# Mutating an antibody Fv against Rheinheimera glutathione peroxidase

Target, glutathione peroxidase from Rheinheimera (possibly a single domain): MNDTVKNDTARPELPDRLSVNPRSKHYVAAIFEHDIGIKLNGKERFDVEEYCISEGWVKVAAAKALDRRGQPLLMTLKGTVEAFYR

Starting Fv, with heavy (HC) and light (LC) chains each numbered sequentially: VH: QVQLVQSGAEVKKPGASVKVSCKASGYTFTKHVMHWVRQAPGQGLEWMGYIDPENGETEYNQKFKDRVTMTRDTSTSTVYMELSSLRSEDTAVYYCARADKDPLIIRYWGQGTLVTVSS VL: DVVMTQSPLSLPVTLGQPASISCRSSQSLLLIGVGQQLHWFQQRPGQSPRRLIYKASNRSSGVPDRFSGSGSGTDFTLKISRVEAEDVGVYYCSQGKRTPVTFGGGTKVEIK

All structures and binding effects here come from a model's calculations, and none has been measured.

## 1. HC K101F + HC D102R + LC L31T + LC I32H

This mutant is predicted to bind worse than the starting design. Originally, HC D102 in CDR-H3 rests against target F46, which HC K101 grazes. In CDR-L1, LC L31 lies along target D47 and E49. LC I32 nestles among target L18, V20, F32, I38, V48 and Y51, with a backbone hydrogen bond to V48.

The mutant cannot be docked reliably. Polar histidine may suit that hydrophobic pocket poorly, but no single mutation can be blamed. The start remains the incumbent, our best design so far.

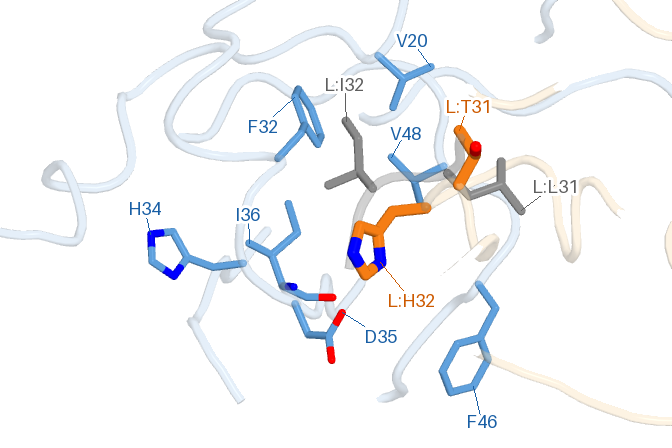
LC I32H + LC L31T near target V20, F32, F46 and V48, with old side chains gray, new ones orange and target residues blue. These views use one predicted model apiece and draw its polar contacts as dashes; the discussion ignores those that don't recur across predictions.

## 2. LC G33Y

The result is a predicted loss. LC G33 in CDR-L1 skims target D35, I36, G37 and R86, and with tyrosine the model finds no convincing complex. The ring may lack room, or the loop may need glycine's backbone freedom.

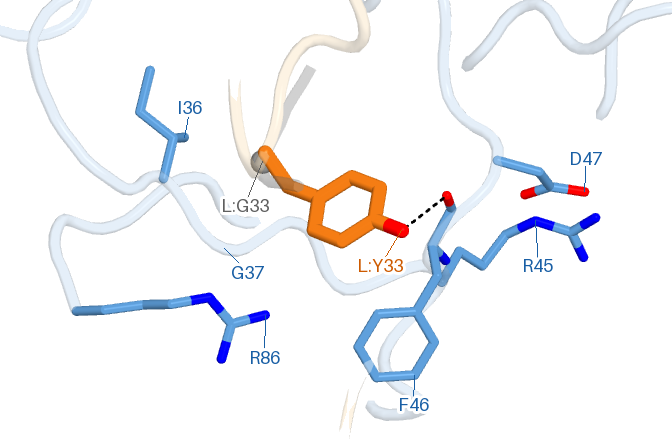
LC G33Y near target I36, G37, F46 and R86.

## 3. HC D100E

This mutant is superior by the score and becomes the incumbent. Neither acid keeps steady contact with the target from this CDR-H3 position. Elsewhere, framework HC K65 no longer sits near the like-charged target K64. That could relieve repulsion, but the local contacts do not explain the gain.

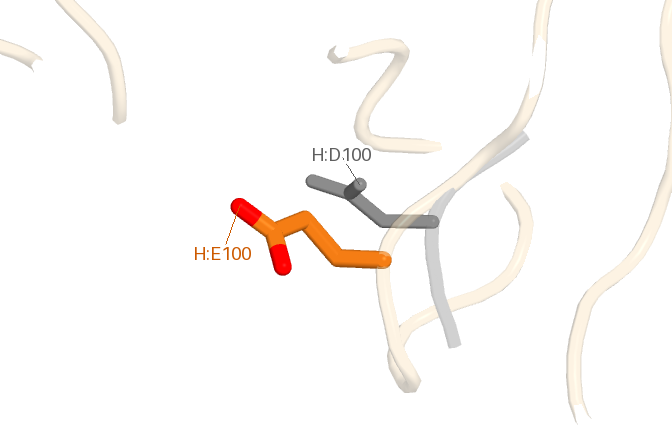
HC D100E, with no target residue close enough to draw.

## 4. LC L30I + LC L31H

The pair makes a poorer predicted binder. In the incumbent, these CDR-L1 leucines cover adjoining surfaces: LC L30 meets target V20 and F32, and LC L31 meets target D47 and E49. The mutant has no dependable binding geometry, and either change could be responsible.

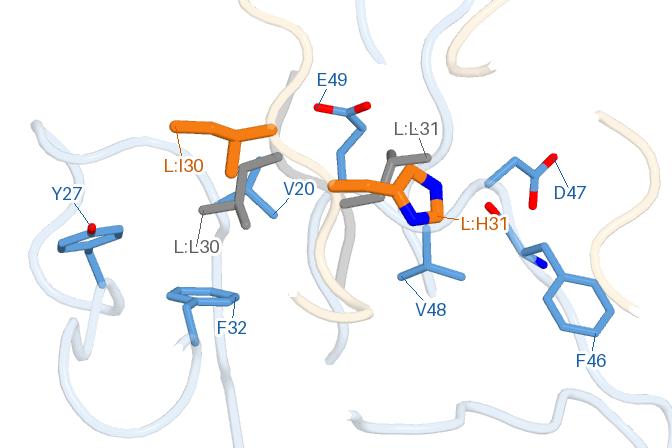
LC L31H + LC L30I near target V20, F32, D47 and E49.

## 5. LC K55R + LC R98I

Predicted binding is essentially unchanged, so the incumbent stays. In CDR-L2, the salt bridge from LC K55 to target D35 dwindles to a faint contact with arginine. In CDR-L3, LC R98 pairs with target E49 and leans on P72, whereas isoleucine only brushes target A61. Giving up both bridges at no evident cost suggests that neither is essential.

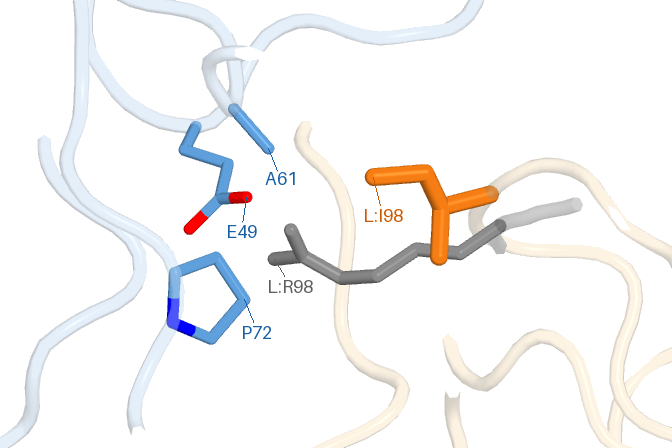
LC R98I near target E49, A61 and P72.

## 6. LC L30I

Alone, this mutation is predicted to bind worse. Leucine's contact with target V20 and F32 gives way to an uncertain placement of the Fv. Isoleucine is equally large and similarly hydrophobic but branches nearer the backbone, so shape probably matters. This change could account for mutant 4, leaving the effect of LC L31H unknown.

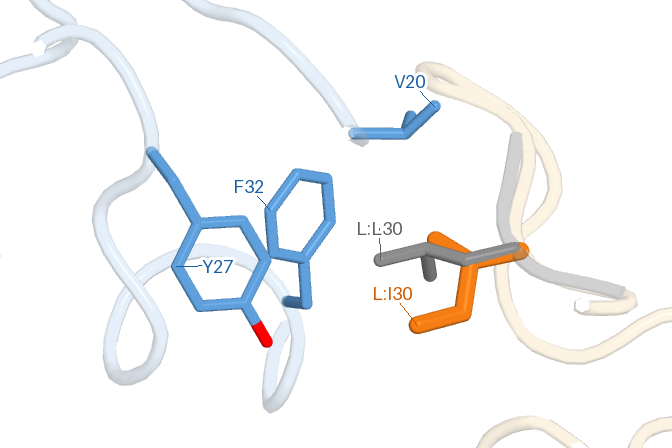
LC L30I beside target V20, Y27 and F32.

## 7. LC L30A

Alanine is also inferior by the score, and no reliable complex emerges. A methyl group probably cannot reach target V20 and F32 as leucine does. The site appears to need hydrophobic bulk as well as a suitable shape.

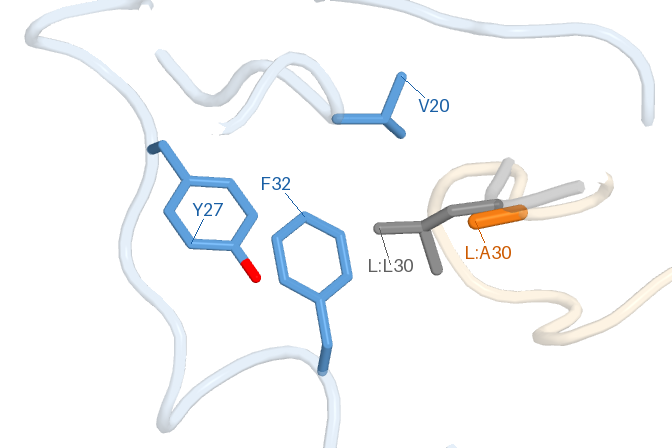
LC L30A beside target V20, Y27 and F32.

## 8. LC I32F

Phenylalanine here brings a predicted loss. The ring occupies the same hydrophobic pocket and preserves the backbone hydrogen bond to target V48, adding contact with target I36 while losing E50. Such similar contacts leave the result largely unexplained, though the pocket may fit an aliphatic side chain better than a flat ring.

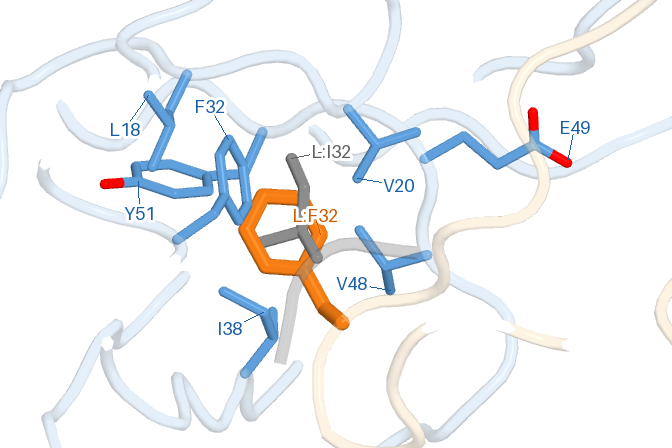
LC I32F among target L18, V20, F32, I38, V48 and Y51.

## 9. LC Q27D

The score puts this mutant about level with the incumbent, which is retained. LC Q27 in CDR-L1 rests on target P72, while the shorter aspartate just reaches target Q71. This contact seems to contribute little.

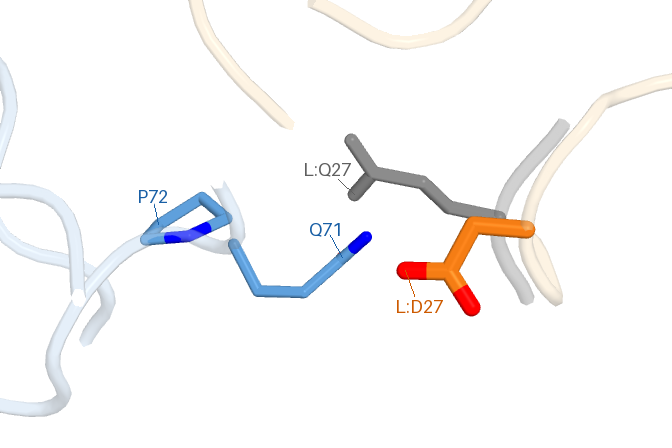
LC Q27D near target Q71 and P72.

## 10. HC H32Y + HC I105T

Together these give a better predicted binder, and both are carried forward. Neither HC position 32 in CDR-H1 nor 105 in CDR-H3 contacts the target consistently, before or after. The salt bridge between LC K55 and target D35 disappears, again suggesting it is dispensable. An indirect effect on loop shape is possible, but the contacts offer no explanation.

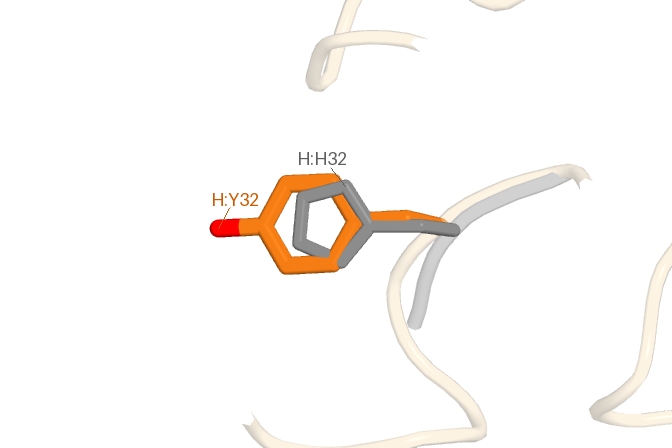
HC H32Y, with no target residue within drawing range.

## 11. HC K101N + HC D102E + LC L31V + LC I32M

The predicted loss is large. In the incumbent, HC K101 forms a salt bridge with target E44, although it also lies near the positive target R86. Both it and HC D102 press against target F46. LC L31 flanks target D47 and E49, and LC I32 fills the hydrophobic pocket.

As in mutant 1, changing all four leaves no trustworthy docking. The group seems important, but its members' contributions cannot be separated.

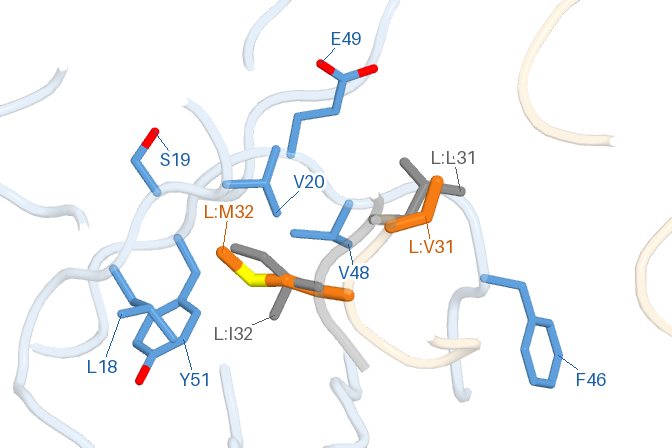
LC I32M + LC L31V near target L18, V20, F46, V48 and Y51.

## 12. LC G33R + LC R98H

This combination is predicted to bind far worse. The incumbent has LC G33 close to target I36 and G37, and LC R98 bridging to target E49; the mutant cannot be placed with confidence. Since mutant 5 tolerates losing LC R98 and mutant 2 disfavors bulk at LC position 33, G33R is the likelier cause, though it is not tested alone.

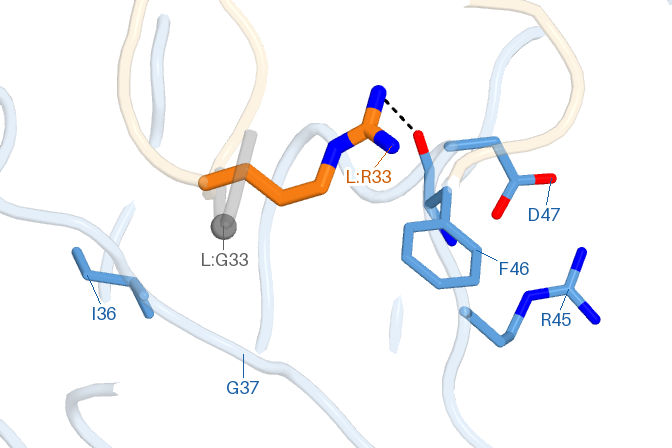
LC G33R near target I36, G37, R45 and F46.

## 13. LC V34S

A large predicted gain makes this mutant the incumbent. Valine at this CDR-L1 position simply lies against target F46. Serine keeps that contact and adds a hydrogen bond to the F46 backbone. Next door, the LC G33 backbone gains a hydrogen bond to target R86, while LC K97 loses its salt bridge to target E49. A smaller residue plausibly lets the loop settle where these hydrogen bonds can form.

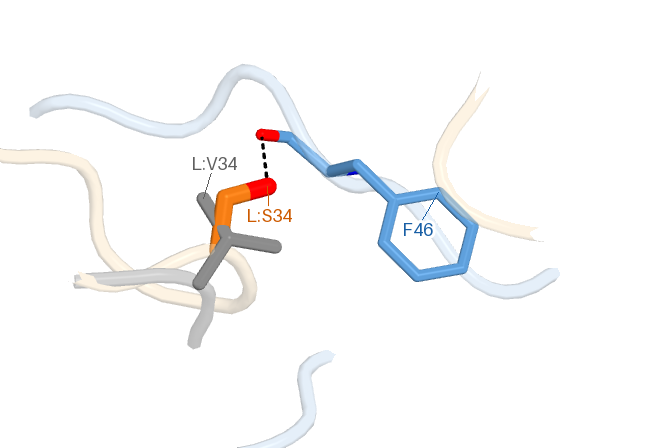
LC V34S beside target F46.

## 14. LC S34R

Arginine is far inferior by the score, so serine stays. The new side chain still touches target F46 and forms a salt bridge with target D35, and LC K97 regains its bridge to target E49. However, the hydrogen bonds to target F46 and R86 vanish, and the arginine sits near the positive R86. Lost hydrogen bonds and repulsion apparently outweigh the added ion pairs.

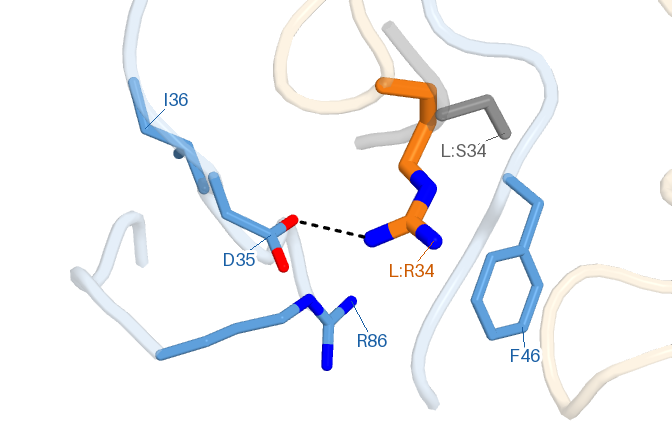
LC S34R near target D35, I36, F46 and R86.

## 15. HC P103R + LC L30F + LC S34G + LC K97Q

This mutant is predicted to bind better, and all four mutations are kept. In CDR-H3, HC P103 touches target F46, whereas arginine makes no lasting contact. In CDR-L3, glutamine gives up the marginal contact of LC K97 with target E49. LC F30 covers target V20 and F32 as leucine does; both have bulk without isoleucine's early branch.

LC G34 hydrogen-bonds to target F46 backbone to backbone, and LC G33 gains a similar bond to target I36. LC I32 loses contact with target S19 and E50 but stays in its pocket. Better backbone pairing may explain the gain, although no mutation is isolated.

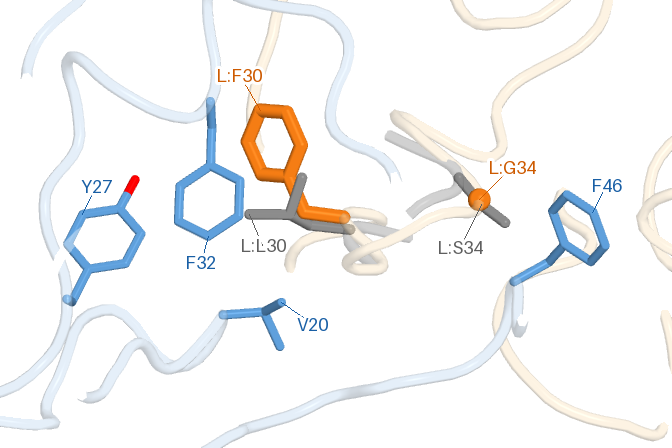
LC L30F + LC S34G near target V20, Y27, F32 and F46.

## What the target wants

Mutant 15 is the best design overall, with a confidently modelled interface and far better predicted binding than the start. It carries HC H32Y + HC D100E + HC P103R + HC I105T + LC L30F + LC V34G + LC K97Q.

Final sequence: VH: QVQLVQSGAEVKKPGASVKVSCKASGYTFTKYVMHWVRQAPGQGLEWMGYIDPENGETEYNQKFKDRVTMTRDTSTSTVYMELSSLRSEDTAVYYCARAEKDRLTIRYWGQGTLVTVSS VL: DVVMTQSPLSLPVTLGQPASISCRSSQSLFLIGGGQQLHWFQQRPGQSPRRLIYKASNRSSGVPDRFSGSGSGTDFTLKISRVEAEDVGVYYCSQGQRTPVTFGGGTKVEIK

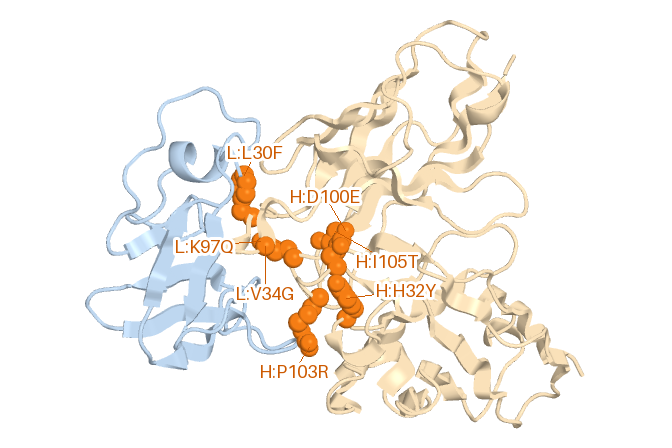
The final complex, with the target pale blue, the binder pale orange and side chains that differ from the start as orange spheres.

The predictions favor an interface carried by CDR-L1. LC position 30 suits leucine or phenylalanine against target V20 and F32. LC position 32 prefers isoleucine in the hydrophobic pocket, with its backbone bonded to target V48. Glycine at LC 33 and serine or glycine at LC 34 allow hydrogen bonds to target I36, R86 and F46.

LC L31 beside target D47 and E49, and HC K101 and D102 against target F46, seem worth keeping, though they are only mutated in combinations. The salt bridges to target D35 and E49 appear less important.

The predictions argue against isoleucine or alanine at LC 30, phenylalanine at LC 32, bulk at LC 33 and arginine at LC 34.